Side-chain edits in a minibinder against ribosome-binding factor A

The target was ribosome-binding factor A from a Planctomycetota bacterium.

Target sequence: MGERNNRRPDRKTLQLCKQVQHALTFALPETGSDSLLDAYIDEVQPAPDASRLLVSVRTQGDPLEVMQALHANTSRLRSAVAEAITRRKAPELAFQVL

Starting binder: RLERYGLRADREVFENGRGLYVGLIVYPADQPLRRDSELWFAFAAPVDPGAPDLPAAIERSAEELERLADAFAPLLARLVERARQ

Backbone model:
Amino acid sequence: MGERNNRRPDRKTLQLCKQVQHALTFALPETGSDSLLDAYIDEVQPAPDASRLLVSVRTQGDPLEVMQALHANTSRLRSAVAEAITRRKAPELAFQVL
Amino acid sequence: RLERYGLRADREVFENGRGLYVGLIVYPADQPLRRDSELWFAFAAPVDPGAPDLPAAIERSAEELERLADAFAPLLARLVERARQ
């Protein structure tokens, strides 16, 4: 019997998602990757809580190239998140490309 | 199909302030316990929590995510290989 995750994330968790979305939105173009220039952060949401966030990325370009670029830059992107939330430990980021 | 590429997928159902979702987490079949050094990939879709047959709606969404993951499988395997170099 798998446990259903939090039904209502608290205000802090929702605020964290907004902070992460903002941080990633500015970090994507700073990677220097051409594939990420055409991509944007559509949504960040708990999956299921503040320890792991689902990051939904949209692109008009090739989603395979965006997926590759996101994973090639994971360390830089996680660092940008950690700086933005003023913590040493960033949440785990699960990327999905729409 | 994922197994042919050395991948495994786990289904999750989760709910947050934005709704109810089915998630599919895809990862390398041989080292699923190493979060720090592993690539894992997420596919998620919303599910109507008011569906007349919610378990069936969840299953249909999960099946669609599995078809999507199958289409990505060759790329995901390549990304795993690159990460291990």

Every structure and every effect on binding described here was computed, and none was measured.

1. Glu15Gln, in the binder's first strand, was a predicted regression from the starting design. The edit replaced a negative charge with a neutral amide of similar size. Neither version could be placed reliably on the target, so no contact explained the loss. The starting design remained the running best.

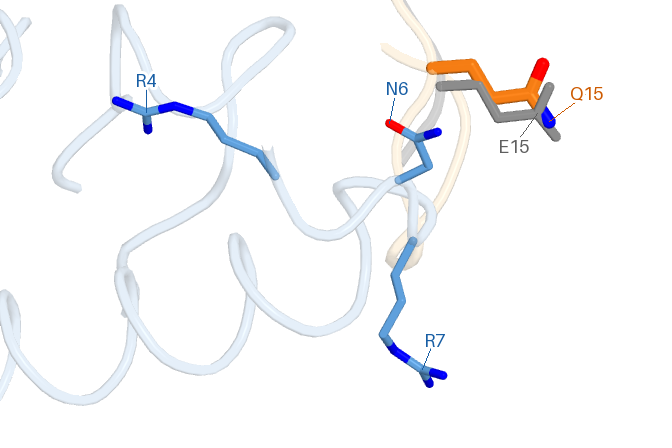
Glu15Gln with target Arg4, Asn6 and Arg7, showing the old side chain in gray, the new one in orange and the target residues in blue. Only one of the repeated predictions is pictured each time, with dashes for its possible hydrogen bonds; the text follows the consensus of the predictions, so the two can differ.

2. The Phe14Thr variant was predicted to associate less readily than the running best. A large aromatic ring in the first strand gave way to a small, polar side chain. Threonine generally suits strands but offers much less surface for packing. That may have mattered, although the binding geometry was uncertain both before and after.

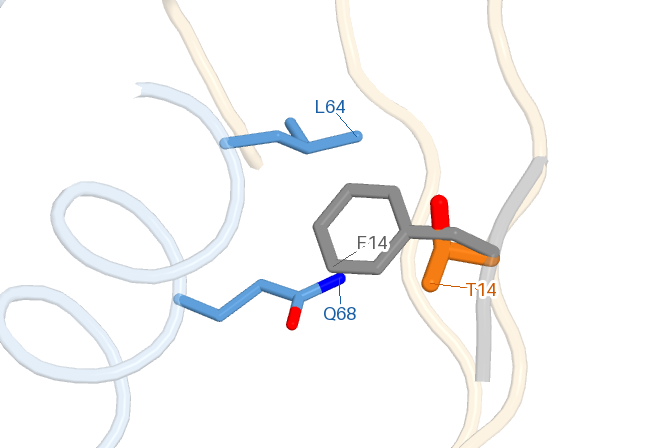
Phe14Thr with target Leu64 and Gln68, the old binder superimposed on the new pose.

3. With Arg18Lys built into a binder loop, the target was expected to find an essentially unchanged partner. The lysine lay against target Glu43 and Gln45 and formed a salt bridge with Glu43. The arginine version offered no dependable model for comparison, but both residues are positive, which may explain the tie. Arg18 was retained.

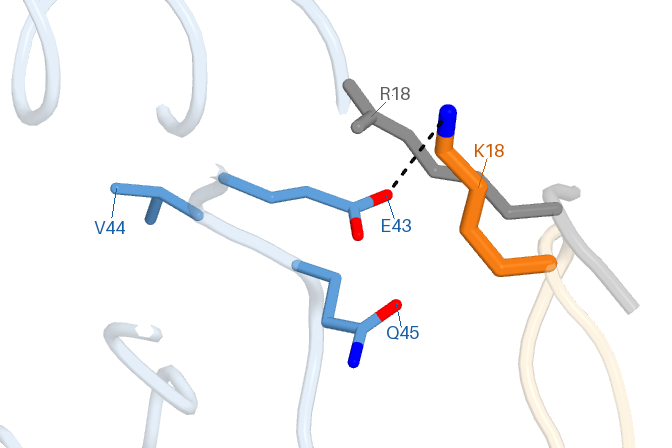
Arg18Lys with target Glu43, Val44 and Gln45.

4. Consider Leu75Glu, which made little difference to predicted binding. It put a carboxylate in place of a hydrophobic side chain on the binder's helix. Neither version docked convincingly, so the result said little about what this position would prefer in a well-formed interface. The edit was not kept.

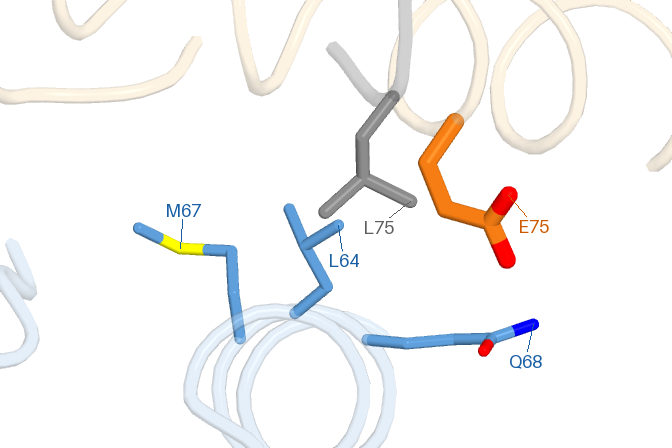
Leu75Glu with target Leu64, Met67 and Gln68.

5. With Glu12Asp, predicted binding went down. This first-strand edit preserved the negative charge but shortened the side chain by one methylene group. Reduced reach was a possible cause, though neither model was trustworthy enough to show it. The starting design was still the running best.

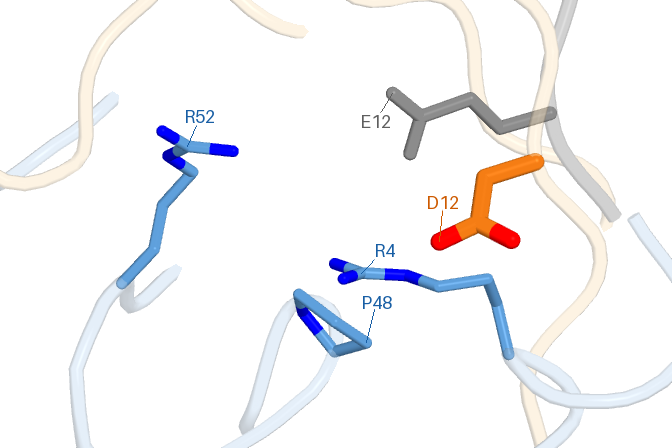
Glu12Asp with target Arg4, Pro48 and Arg52.

6. Gly23Leu, in the second strand, was a predicted improvement on the running best. The binder now took up a credible position on the target, with Leu23 just grazing target Arg52. So light a contact hardly accounted for the gain. Glycine is flexible and tends to destabilize sheets, so leucine may have helped by steadying the strand. The edit was carried forward.

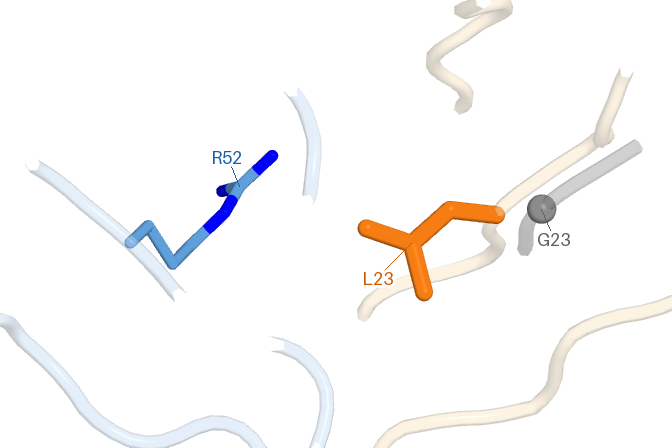
Gly23Leu with target Arg52.

7. The Phe72Met variant was computed to associate about as readily as the running best. On the binder's helix, phenylalanine had rested against target Leu64, whereas methionine only brushed it. Both side chains are hydrophobic, and the lighter contact apparently cost little in this arrangement. The running best kept Gly23Leu as its only edit.

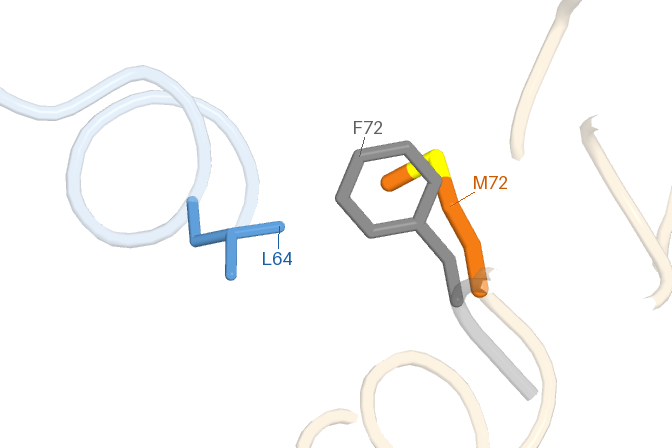
Phe72Met with target Leu64.

8. Introducing Phe14Tyr gave the target a looser predicted partner. The binder's phenylalanine had packed against target Ala47 and Pro48, and with tyrosine the complex could no longer be modelled with confidence. The only chemical difference was a hydroxyl group, which may have been too polar or too bulky for this small nonpolar patch. Phe14 stayed.

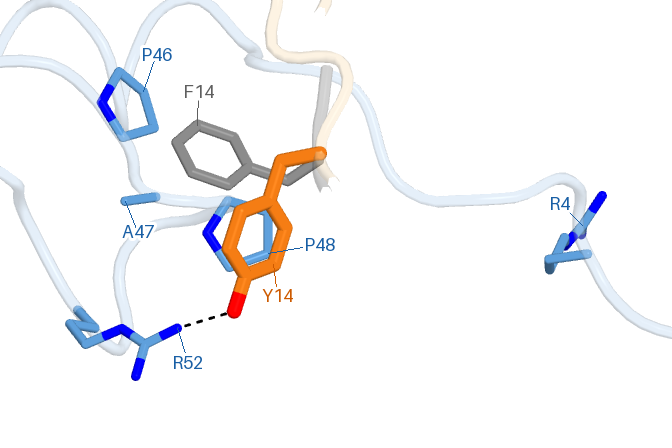
Phe14Tyr with target Pro46, Ala47, Pro48 and Arg52.

9. Take Asn16Phe, which badly hurt predicted binding. In the first strand, asparagine had hydrogen-bonded to target Gln45 and to the backbone of target Pro46, while also nestling against that proline. With phenylalanine, the binder's placement became uncertain. The ring could supply neither hydrogen bond and needed more room, which probably explained the large loss. The edit was dropped.

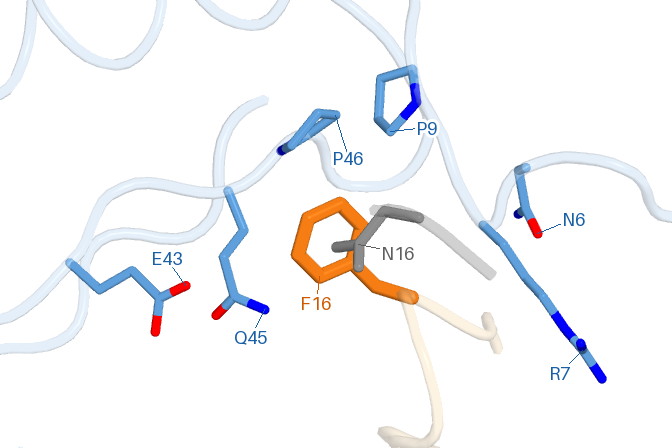
Asn16Phe with target Pro9, Glu43, Gln45 and Pro46.

10. For Glu12Val, computed binding fell. Glutamate had formed a salt bridge with target Arg52, while valine made no lasting contact. The binder shifted, its Ala42 gaining a backbone-to-backbone hydrogen bond with target Phe95 and its Tyr21 losing its packing against target Gln45. Together with Glu12Asp, this suggested that the position needed both the charge and the length of glutamate, which was retained.

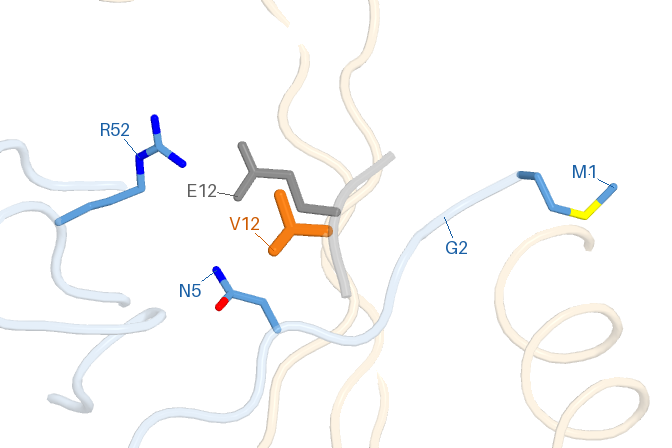
Glu12Val with target Met1, Gly2, Asn5 and Arg52.

11. Arg35Gln brought no appreciable predicted change from the running best. The arginine, in a binder loop, had donated a hydrogen bond to the backbone of target Ser51, and glutamine found no regular partner. That bond evidently contributed little, perhaps because water could replace it. The edit was not adopted.

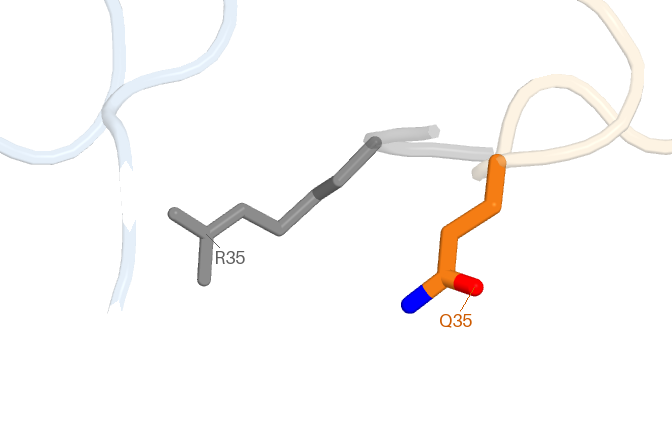
Arg35Gln, with the old binder superimposed on the new pose and no target residue near enough to draw.

12. The Leu23His variant was predicted to associate far less readily than the running best. Leucine had made only glancing contact with target Arg52, yet histidine left the binder without a reliable position, as glycine had. The contact alone did not explain so large an effect. An aliphatic side chain here may have supported the binder's sheet in a way that a polar ring could not. Leu23 stayed.

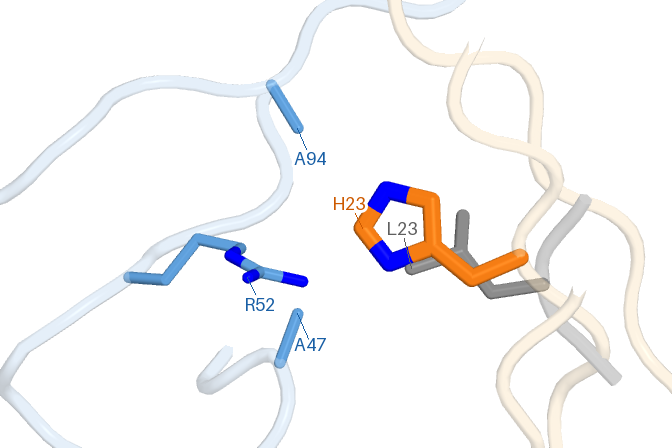
Leu23His with target Ala47, Arg52 and Ala94.

13. With Phe14Gln in the binder, the target was expected to find a much looser partner. The ring that had covered target Ala47 and Pro48 became a flexible amide, and no dependable complex emerged. Threonine, tyrosine and glutamine had now all fared worse than phenylalanine, which pointed to a need for a large, wholly nonpolar side chain. Phe14 was again retained.

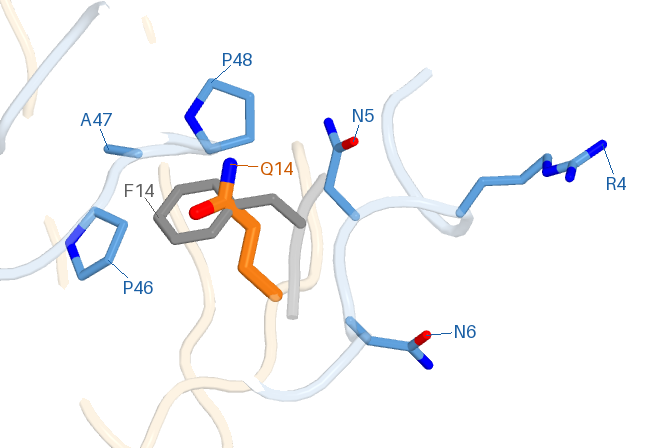
Phe14Gln with target Pro46, Ala47 and Pro48.

14. Now consider Glu15Lys, which left predicted binding about the same. Glutamate had leaned on target Arg7, whereas lysine only skimmed target Pro48. Tolerance of a charge reversal argued against an important electrostatic role. It also meant that the earlier loss with glutamine, in the starting design, could not simply be blamed on a missing negative charge. Glu15 was kept.

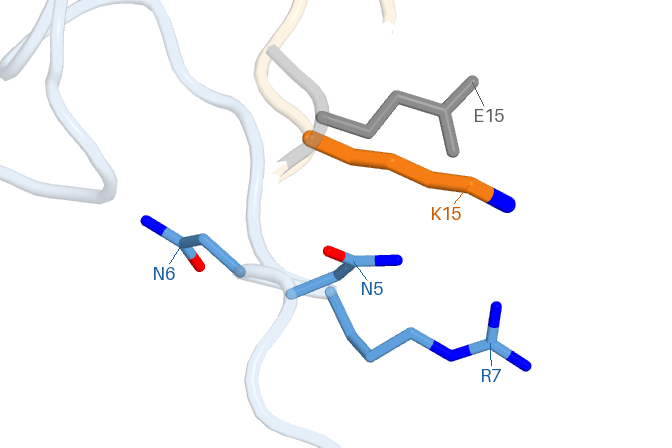
Glu15Lys with target Asn5, Asn6 and Arg7.

15. With Val13Asp, modelled binding roughly stayed put. Neither side chain made a persistent contact with the target. Neighbouring residues in a strand point in opposite directions, so with binder Glu12 and Phe14 facing the target, residue 13 probably faced away. The running best was unchanged.

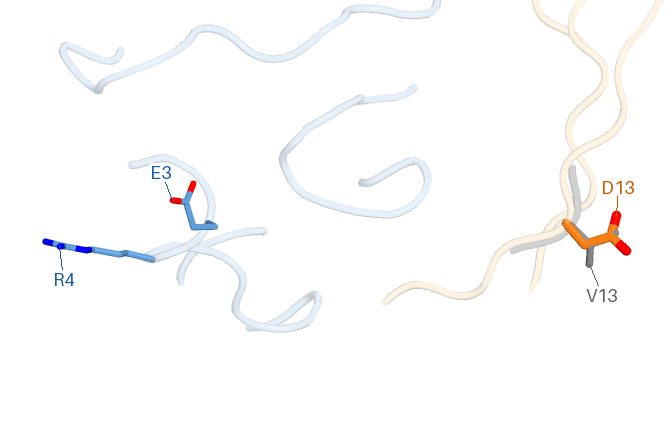
Val13Asp with target Glu3 and Arg4.

16. Trp40Asn, in a binder loop, was a large predicted improvement on the running best. Tryptophan had lain against target Ala94, while asparagine hydrogen-bonded to target Glu92, and the binder settled into a different position. Binder Tyr21 moved its packing from target Gln45 to Leu54, binder Leu23 pressed more fully against target Arg52, and binder Asp36 gained a salt bridge with target Arg78. In exchange, binder Ala44 lost a backbone hydrogen bond to target Gln96, and binder Leu75 came away from target Leu64. The bulky indole may have obstructed a better overall fit, though the effect of removing it could not be separated from that of adding the amide. The edit joined Gly23Leu in the running best.

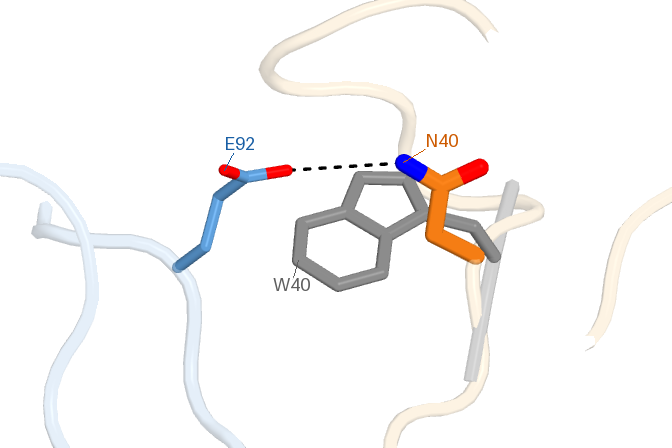
Trp40Asn with target Glu92, the old binder superimposed on the new pose.

17. Built into this running best, Phe72Met gave the target a tighter predicted partner. Phenylalanine had contacted Leu64, Met67 and Gln68 on a target helix, and methionine kept these while also reaching His71. Nearby, binder Leu68 gained packing against target Met67, and binder Ala71 against target Leu64. The flexible thioether chain plausibly let the two helices fit together more closely. The same edit had been neutral in variant 7, so its benefit appeared to depend on the repositioning that came with Trp40Asn. It was kept.

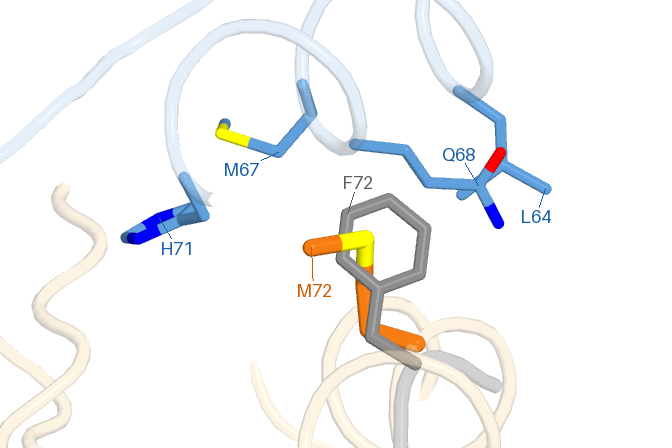
Phe72Met with target Leu64, Met67, Gln68 and His71.

The best design overall was Gly23Leu + Trp40Asn + Phe72Met. It was predicted to bind far better than the starting design, and its interface was modelled with confidence.

Final binder: RLERYGLRADREVFENGRGLYVLLIVYPADQPLRRDSELNFAFAAPVDPGAPDLPAAIERSAEELERLADAMAPLLARLVERARQ

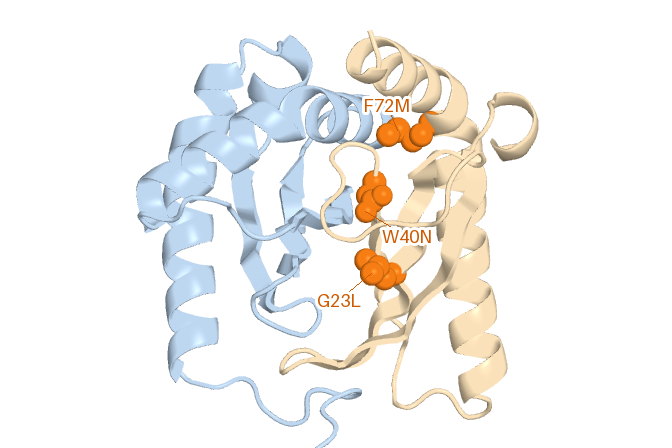
The whole final complex, with the target in pale blue, the binder in pale orange and the side chains changed by Gly23Leu + Trp40Asn + Phe72Met as orange spheres.

Along the target's stretch from Glu43 to Arg52, the predictions favored closely matched chemistry in the binder's first strand. This meant a long acidic side chain at position 12 for target Arg52, phenylalanine at 14 for target Ala47 and Pro48, and a small hydrogen-bonding amide at 16 for target Gln45 and the Pro46 backbone. In the adjoining loop, either arginine or lysine at 18 could pair with target Glu43. In the second strand, leucine was favored at 23, beside target Arg52, while binder Tyr21 hydrogen-bonded to target Gln45 and lay against target Leu54.

In the final model, the binder's third strand paired with the target through backbone hydrogen bonds from Ala42 and Ala44 to target Phe95, and binder Asp36 formed salt bridges with target Arg78 and Lys89, despite lying near the like-charged target Glu92. Asparagine was favored over tryptophan at binder position 40, perhaps mainly for its size, since its hydrogen bond was not among the final contacts. The target's helical face from Leu64 to Ala72 was covered by hydrophobic binder residues: Phe41, Phe43, Leu68, Ala71, Leu75, Leu79 and the flexible Met72.

The predictions argued against shortening or neutralizing the binder's acid at 12, adding polarity at 14, placing a bulky ring at 16 or 40, and using glycine or histidine at 23. Binder positions 13 and 35 tolerated the edits tried, and 15 gave mixed results. They also favored retesting a neutral edit once the binder had shifted, since the same side chain could then meet a different surface.